Biochemist: The target is a TerB family tellurite resistance protein from Flavobacteriaceae: MSEYLKYNISFYQNLGKLFYAIAAADKVVKAEELTKLQELIENDLLTSHIVNAESKADAQNAIINTFVWLDNDNEYNAEACYNSFVSFLDENRALFSNEINSVIMKIAGKISSSFSGQNKSELIMLAKLNLELKKQHAD

The starting nanobody, numbered sequentially along its chain, is: EVQLVESGGGLVQAGGSLRLFCAASGFTVSKYNMAWLRQAPGKRREWVALIYTSGRTSYADSVKDRFTISRDNAKNTVSLQMNSLKPEDTAIYFCARLSFIEPILWGQGTQVTVSS

This is the structural model for those sequences.
């Protein structure tokens, strides 16, 4: 029952938008950043009980493919990608349990700190994300 | 059936060069983002180089200015020119196709061994 509500392909695509927004804040994304993102997904998201065994490959593919797609376009800046994620979050708050929100913040923080230095834009974005995820869940 | 087949690997002395090729069948390489990844023994795969549908390229810092990814649309291939090779470049190299809709397609890989 609860698995119906948790995670479809669109959920993981929107995580890709978020992670791209953080990685691309005021800098060019490099291939090594994809390696680090892949490791973070494997270590922190796919090892959680949040993602069932049958969805793990689809989750990883959806996040990585969306990230690379956005990096290709160059017409979308980090702030636009972040705002798109927030729109999805606002429309789908029931999918964002406290458990998944904690994992999202952990990965987002590691992206910011693992890619050579944090900048002011990344820190502001992380603070805004934390506030958005703490808003009350819709029933 | 869609496939990727890598070739061009082998044994080379440090400081040498190799060129890897990725032959695609069942799809057109210019319509997809294409990448080279590598996996050293006991390590996870790492992203080495990408070429986007736009023709823009991206590299890991560890290979920047030594490796060049390119695409030959007439032959439907992607290649990786590897110069100034180091023992640390020893790995199995994989070609990958990325798509927004479809799962990542992998080749079988080609071994590159760089001796000191």
């Amino acid at each position: 029952m609860s698995e119906y509500l948790k995670y479809n392909i669109s959920f993981y695509q929107n995580l890709g938008k978020l992670f791209y927004a953080i990685a691309a804040a005021d800098k060019v994304v490099k291939a090594e950043e994809l390696t680090k993102l892949q490791e973070l997904i494997e270590n922190d998201l796919l090892t959680s009980h949040i993602v069932n065994a049958e969805s793990k490959a689809d989750a990883q593919n959806a996040i990585i493919n969306t990230f690379v797609w956005l990096d290709n376009d160059n017409e979308y800046n980090a702030e636009a990608c972040y705002n798109s994620f927030v729109s999805f979050l606002d429309e789908n708050r029931a999918l964002f349990s406290n458990e998944i929100n904690s994992v999202i913040m952990k990965i987002a923080g590691k992206i910011s700190s693992s890619f050579s230095g944090q900048n002011k834009s990344e820190l502001i974005m992380l603070a805004k994300l934390n506030l958005e995820l703490k808003k009350q869940h819709a029933d | 059936e869609v496939q990727l087949v890598e070739s061009g690997g082998g044994l080379v002395q440090a400081g040498g060069s190799l060129r890897l090729f990725c032959a695609a069948s069942g799809f057109t390489v210019s319509k997809y983002n294409m990448a080279w990844l590598r996996q050293a023994p006991g390590k996870r795969r790492e992203w080495v180089a990408l070429i986007y549908t736009s023709g823009r390229t991206s590299y890991a810092d560890s290979v920047k200015d030594r490796f060049t990814i390119s695409r030959d649309n007439a032959k439907n291939t992607v290649s990786l020119q590897m110069n100034s090779l180091k023992p640390e470049d020893t790995a199995i190299y994989f070609c990958a196709r990325l798509s927004f809709i479809e799962p990542i397609l992998w080749g079988q890989g080609t071994q590159v061994t760089v001796s000191s």

Structural biologist: Every structure and outcome here reflects a computed picture of the interface, not a laboratory measurement.

Biochemist: The binder's Ser99, in CDR3, makes a backbone hydrogen bond to target Asn65. Does S99R make a better or a worse binder?

Structural biologist: Neither; predicted binding stays comparable, so the starting design remains our baseline. The arginine forms a salt bridge with target Glu91, but in a different pose, which apparently offers no advantage.

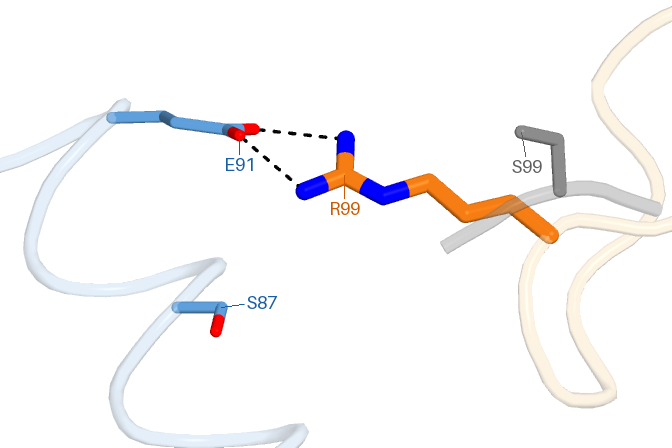
S99R near target Ser87 and Glu91, with the old binder laid onto the new pose, the old side chain gray, the new one orange and target residues blue. Each close-up shows one of several predicted models, with close polar atoms joined by dashes; a bond that most other predictions lack is treated as absent in the text.

Biochemist: The binder's Leu98, also in CDR3, rests against target Val68. Tell me if L98I compromises binding.

Structural biologist: It doesn't; it strengthens predicted binding and joins the baseline. Isoleucine touches target Asn65 as well as Val68, although binder Phe100 loses target Gln13. Since leucine and isoleucine are isomers, local fit probably matters more than hydrophobicity.

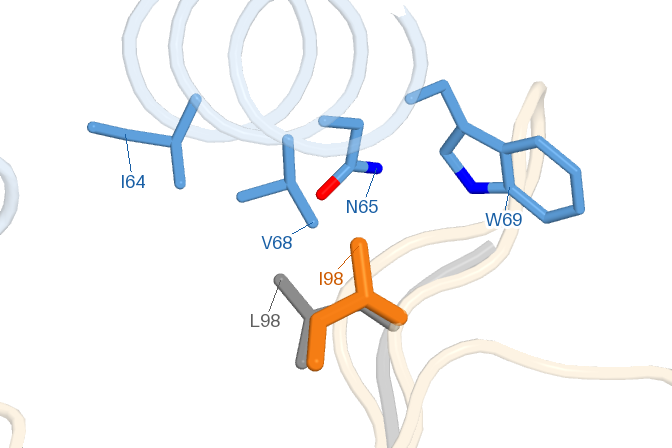
L98I beside target Ile64, Asn65, Val68 and Trp69.

Biochemist: In CDR1, binder Asn33 lies against target Val68 and Asn72. Does N33I bring stronger binding than the baseline?

Structural biologist: Yes, much stronger binding is predicted, and the mutation is kept. Isoleucine holds both contacts and adds target Trp69, which binder Thr53 now also reaches. A nonpolar side chain likely suits this valine and tryptophan surface, provided its shape fits.

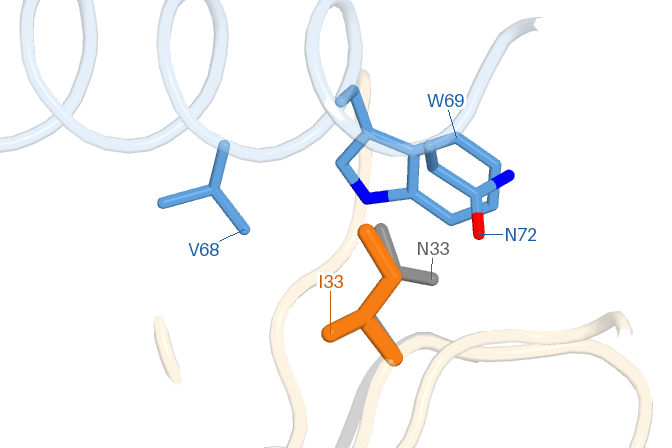
N33I with target Val68, Trp69 and Asn72.

Biochemist: In CDR2, binder Tyr52 hydrogen-bonds to target Asp71 and touches Asn72, while binder Thr57 has no stable partner. Binder Ile98 contacts target Asn65, Val68 and Trp69. Is binding gained or reduced with Y52L, T57I and I98F?

Structural biologist: Sharply reduced, by prediction. Binder Leu52 keeps only target Asn72, position 57 stays unengaged, and binder Phe98 lacks the backbone bond to target Trp69. Binder Arg56 also lets go of target Asp71. Abandoning that aspartate may be costly, but the mutations' effects can't be separated.

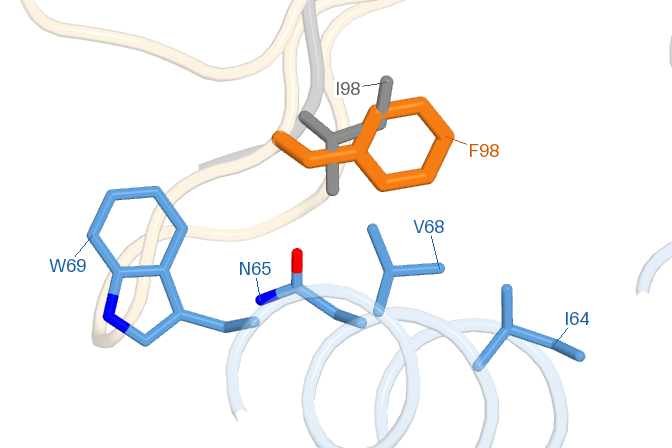
I98F among target Ile64, Asn65, Val68 and Trp69.

Biochemist: Binder Ser54 has no lasting contact, and Ser58, also in CDR2, hydrogen-bonds to the target backbone at Val29 and Ala31. Do S54R and S58G, with I98Y beside target Val68, make a better or a worse binder?

Structural biologist: A worse one, as modelled. The arginine gains a salt bridge to target Glu75, but glycine contacts nothing steadily, and tyrosine keeps only target Val68. An aromatic ring may fit poorly at 98, though any of the three could be responsible.

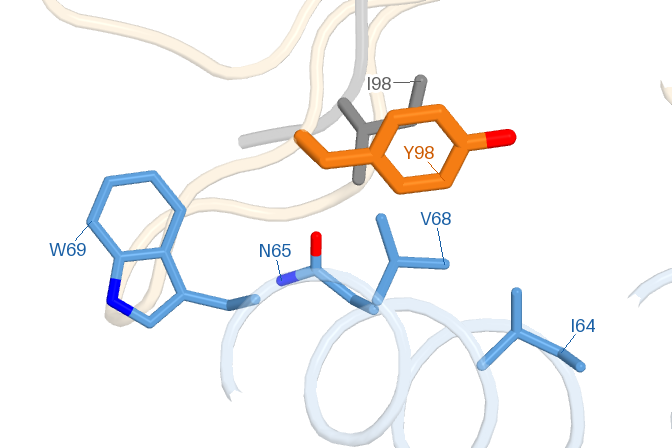
I98Y near target Ile64, Asn65, Val68 and Trp69.

Biochemist: Binder Tyr52 and Ser58 still bond to target Asp71 and the target backbone, respectively, while CDR3's Pro103 grazes target Asn61 and Asn65. Do Y52K, S58A and P103L compromise binding?

Structural biologist: Yes, predicted binding suffers. Lysine forms a salt bridge with target Asp71, but binder Arg56 loses its own. Alanine drops the serine's bonds, and leucine meets target Asn61. The new charge pair may merely replace an existing one, though no mutation is isolated.

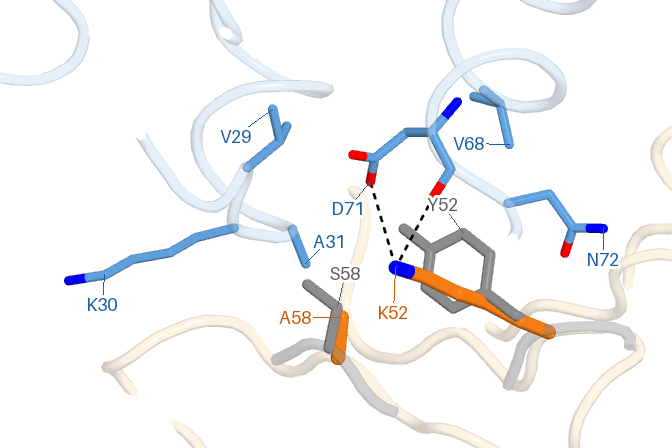
Y52K and S58A with target Val29, Ala31, Asp71 and Asn72.

Biochemist: Binder Ile33 covers target Val68, Trp69 and Asn72. Binder Ser54 is unengaged, and CDR3's Ile104 skims target Asn61, Ile64 and Asn65. Do I33D, S54N and I104V give stronger binding?

Structural biologist: No, predicted binding weakens greatly. No reliable pose emerges, so there are no contacts to interpret. Placing a charge against the nonpolar patch is my main suspect, though the other mutations may contribute.

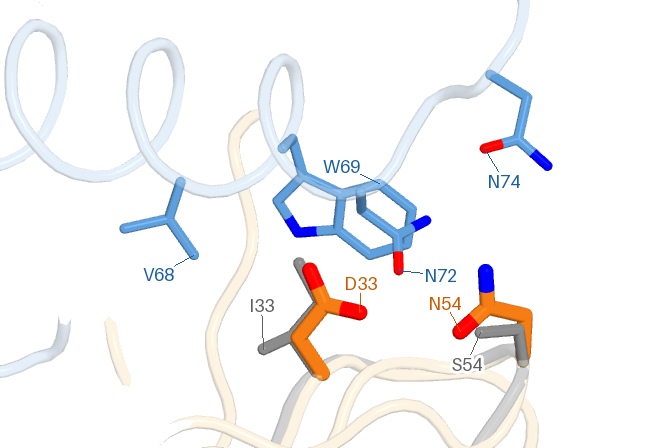
I33D and S54N laid onto the earlier design's pose, near target Val68, Trp69, Asn72 and Asn74.

Biochemist: Take that same binder Ile33, on the same patch. Is binding gained or reduced with I33L alone?

Structural biologist: Greatly reduced, in the prediction. Leucine touches the same three residues, but binder Tyr59 and Ile98 lose backbone bonds to target Ala31 and Trp69, and binder Asp61 stops packing against target Lys30. Moving the side chain's branch point seems to disturb how the whole nanobody sits.

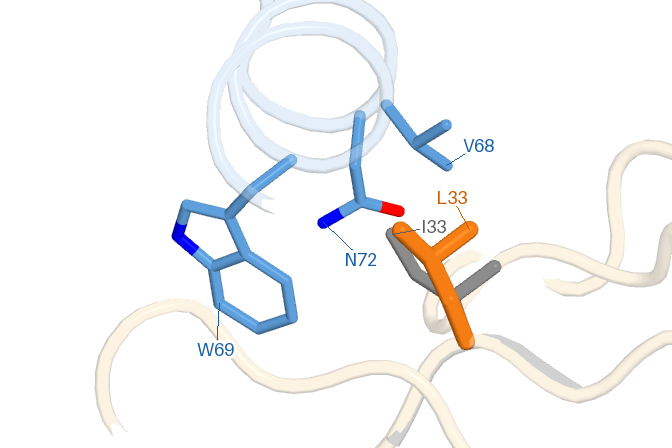
I33L against target Val68, Trp69 and Asn72.

Biochemist: Next door, binder Tyr32 only brushes target Trp69. Is the binder better or worse with Y32I?

Structural biologist: Neither; it is predicted to be comparable, so the baseline stands. Isoleucine makes the same glancing contact, suggesting that this position is peripheral.

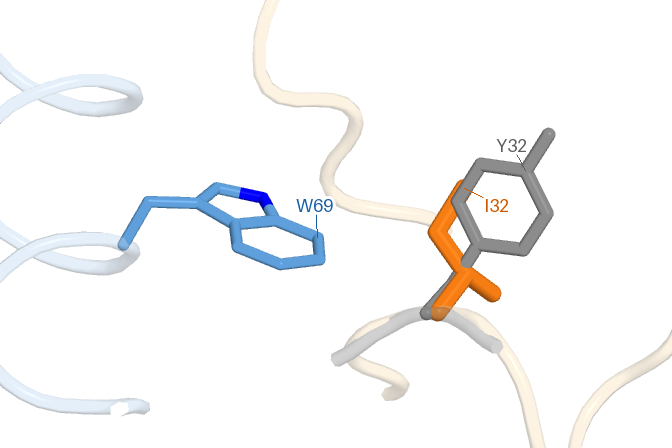
Y32I near target Trp69.

Biochemist: In CDR3, binder Phe100 leans on target Trp69. Tell me if F100W compromises binding.

Structural biologist: No, modelled binding is intact, though without a gain to carry forward. The larger ring meets the same residue, so its extra area apparently goes unused.

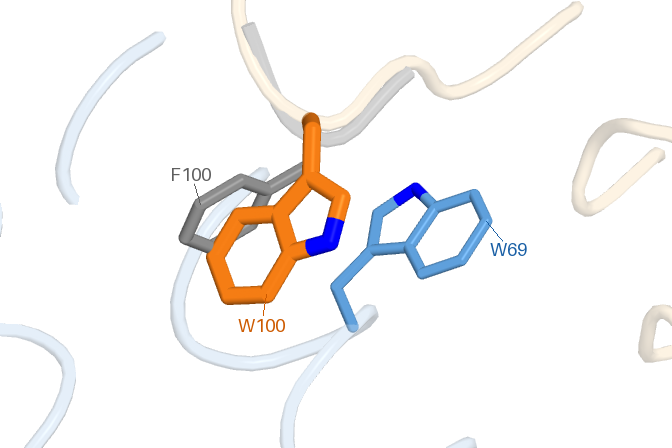
F100W beside target Trp69.

Biochemist: Binder Ser54 has no regular partner. Does S54I alone bring stronger binding?

Structural biologist: No; predicted binding about matches the baseline, which stays. Isoleucine just reaches target Asn72 and Asp73, probably too lightly to matter.

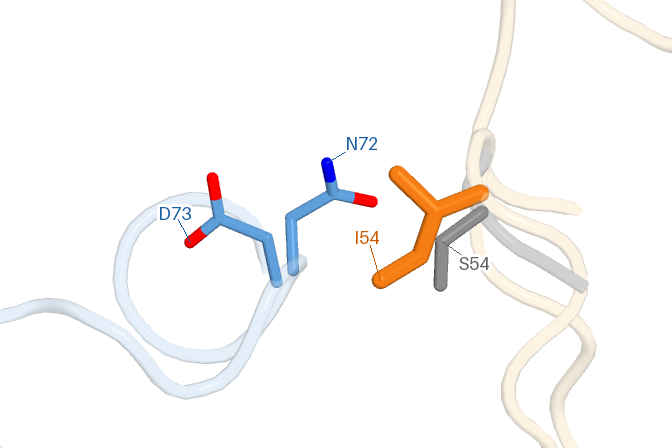
S54I near target Asn72 and Asp73.

Biochemist: Binder Ser58 bonds to target Val29 and Ala31, binder Ser99 bonds to target Asn65, and binder Phe100 touches target Trp69. Is binding gained or reduced with S58I, S99A and F100M?

Structural biologist: Gained, by prediction, and all three enter the baseline. Isoleucine trades the hydrogen bonds for light contact with target Val29, Lys30, Ala31 and Asp71. Alanine keeps the backbone bond to target Asn65 and adds one to Trp69, against which methionine also rests. That extra bond may help, but no single mutation can take the credit.

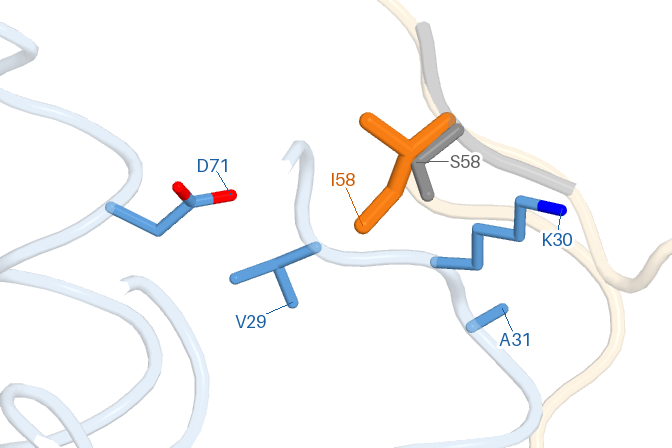
S58I with target Val29, Lys30, Ala31 and Asp71.

Biochemist: In CDR2, binder Leu50 sits against target Ala31 and Leu34. Binder Tyr32 grazes target Trp69, and binder Ile104 skims target Asn61, Ile64 and Asn65. Do Y32W, L50W and I104D make a better or a worse binder?

Structural biologist: A far worse one, as computed. Binder Trp50 reaches target Leu34, Ile64 and Val68, the aspartate bonds to target Asn65, and position 32 stays marginal. However, the framework's Glu46 and Trp47 lose interactions with target Thr35, and its Arg44 loses target Asn43. Bulk at 50 might displace the framework, though that mutation isn't isolated.

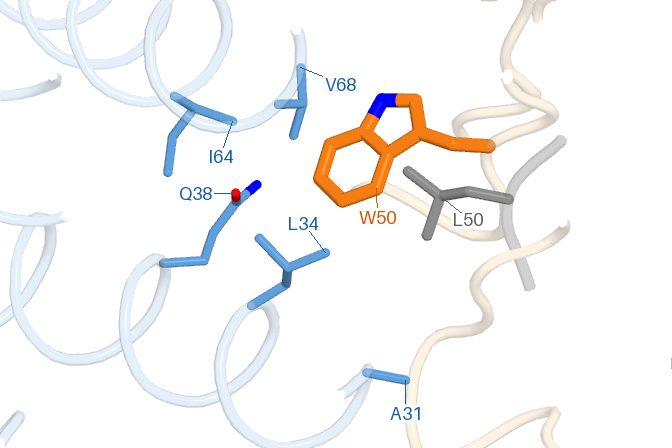
L50W among target Ala31, Leu34, Gln38, Ile64 and Val68.

Biochemist: Binder Pro103 now has only faint contact with target Asn61. Does P103D compromise binding?

Structural biologist: No, predicted binding holds, and the baseline is unchanged. Aspartate hydrogen-bonds to target Asn61 but approaches the like charge of target Asp58, so the effects may cancel.

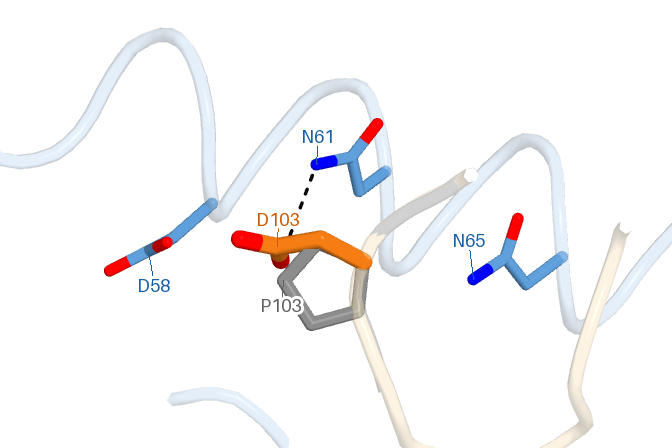
P103D near target Asp58, Asn61 and Asn65.

Biochemist: Binder Ile98 presses against target Asn65 and Val68, with a backbone bond to Trp69. Does I98S give stronger binding?

Structural biologist: No; modelled binding roughly matches the baseline, so isoleucine stays. Serine keeps the backbone bond and adds hydrogen bonds to target Asn65 and Trp69, while binder Ala99 loses its bond to that tryptophan. Polar contacts apparently can substitute for packing here.

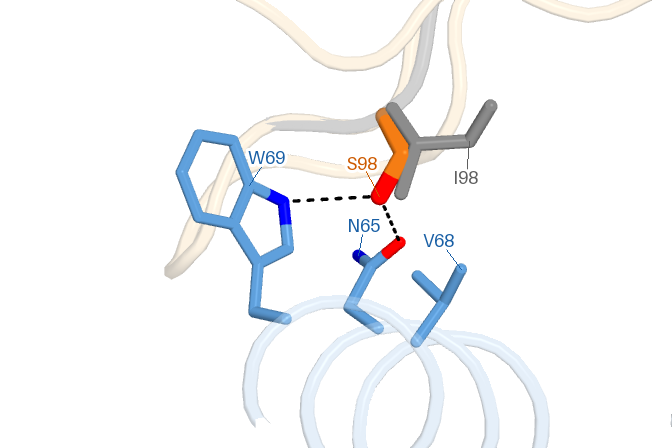
I98S with target Asn65, Val68 and Trp69.

Biochemist: Binder Tyr52 bonds to target Asp71, binder Thr53 engages target Trp69 and Asn72, and binder Ile58 lightly touches the target around Ala31. Is binding gained or reduced with Y52F, T53Q and I58P?

Structural biologist: Reduced, according to the prediction. Phenylalanine preserves the packing but loses the hydrogen bond, glutamine reproduces threonine's contacts, and proline grazes target Val29 and Ala31. The missing hydroxyl is a plausible cause, though proline could also strain the backbone.

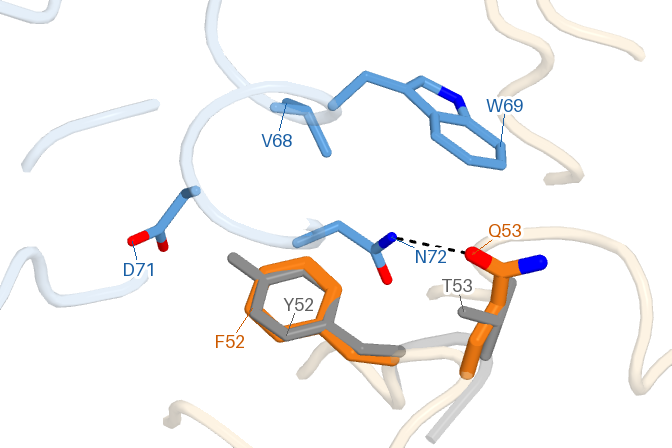
Y52F and T53Q beside target Val68, Trp69, Asp71 and Asn72.

Biochemist: Binder Ile58 brushes target Val29, Lys30, Ala31 and Asp71. Does I58H alone make a better or a worse binder?

Structural biologist: A worse one, as predicted. Histidine bonds to the backbone of target Val29, but binder Arg56 loses its salt bridge, binder Tyr59 its backbone bond, and binder Asp61 its packing against target Lys30. One new bond seems not to repay the disturbance nearby.

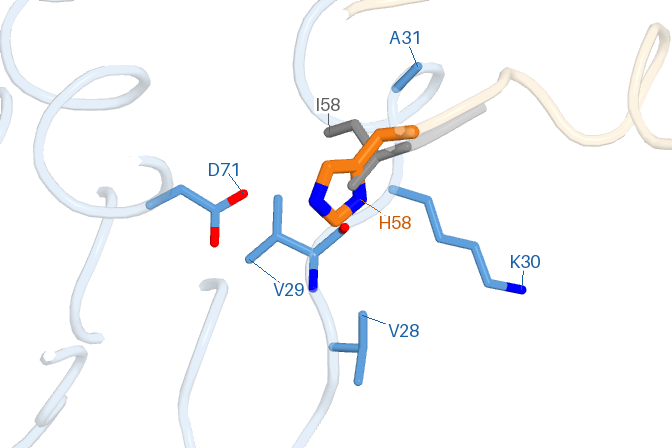
I58H near target Val28, Val29, Lys30, Ala31 and Asp71.

Biochemist: Which design is best overall?

Structural biologist: The one carrying N33I, S58I, L98I, S99A and F100M, predicted to bind far better than the start, with a confidently modelled interface: EVQLVESGGGLVQAGGSLRLFCAASGFTVSKYIMAWLRQAPGKRREWVALIYTSGRTIYADSVKDRFTISRDNAKNTVSLQMNSLKPEDTAIYFCARIAMIEPILWGQGTQVTVSS

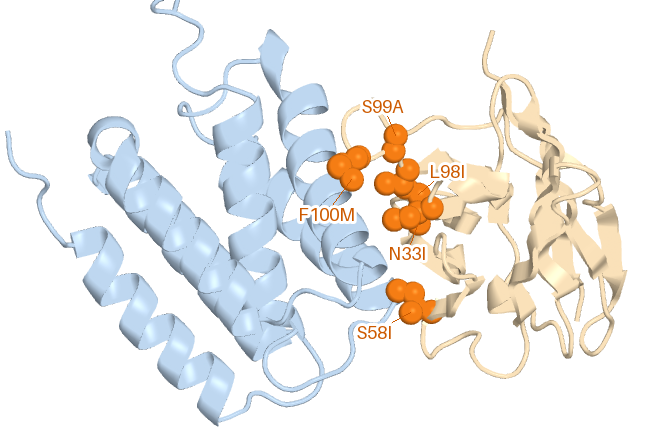
The final complex, with the target pale blue, the binder pale orange and side chains that differ from the start as orange spheres.

Biochemist: What does this target want from a binder?

Structural biologist: Most clearly, the predictions favor isoleucine at binder position 33, against target Val68, Trp69 and Asn72. Even leucine is a poor substitute. At 98, isoleucine or serine serves, whereas aromatic residues appear only in weaker combinations. Binder Ile58, Ala99 and Met100 are favored as a group.

They also favor retaining binder Tyr52 and Arg56, a hydrogen-bonding ring and a positive charge, at target Asp71, although every replacement at 52 comes with other mutations. The best design keeps its framework contacts too: binder Trp47 lies against target Ala31, Leu34, Thr35 and Ile64, while binder Arg44 and Asp61 form salt bridges with target Glu42 and Lys30.

The single mutations at binder positions 32, 54, 100 and 103 change little. The predictions argue against histidine at 58 and, less certainly, a negative charge at 33 or a bulky ring at 50. Overall, they favor side chains that fit without disturbing the surrounding contacts.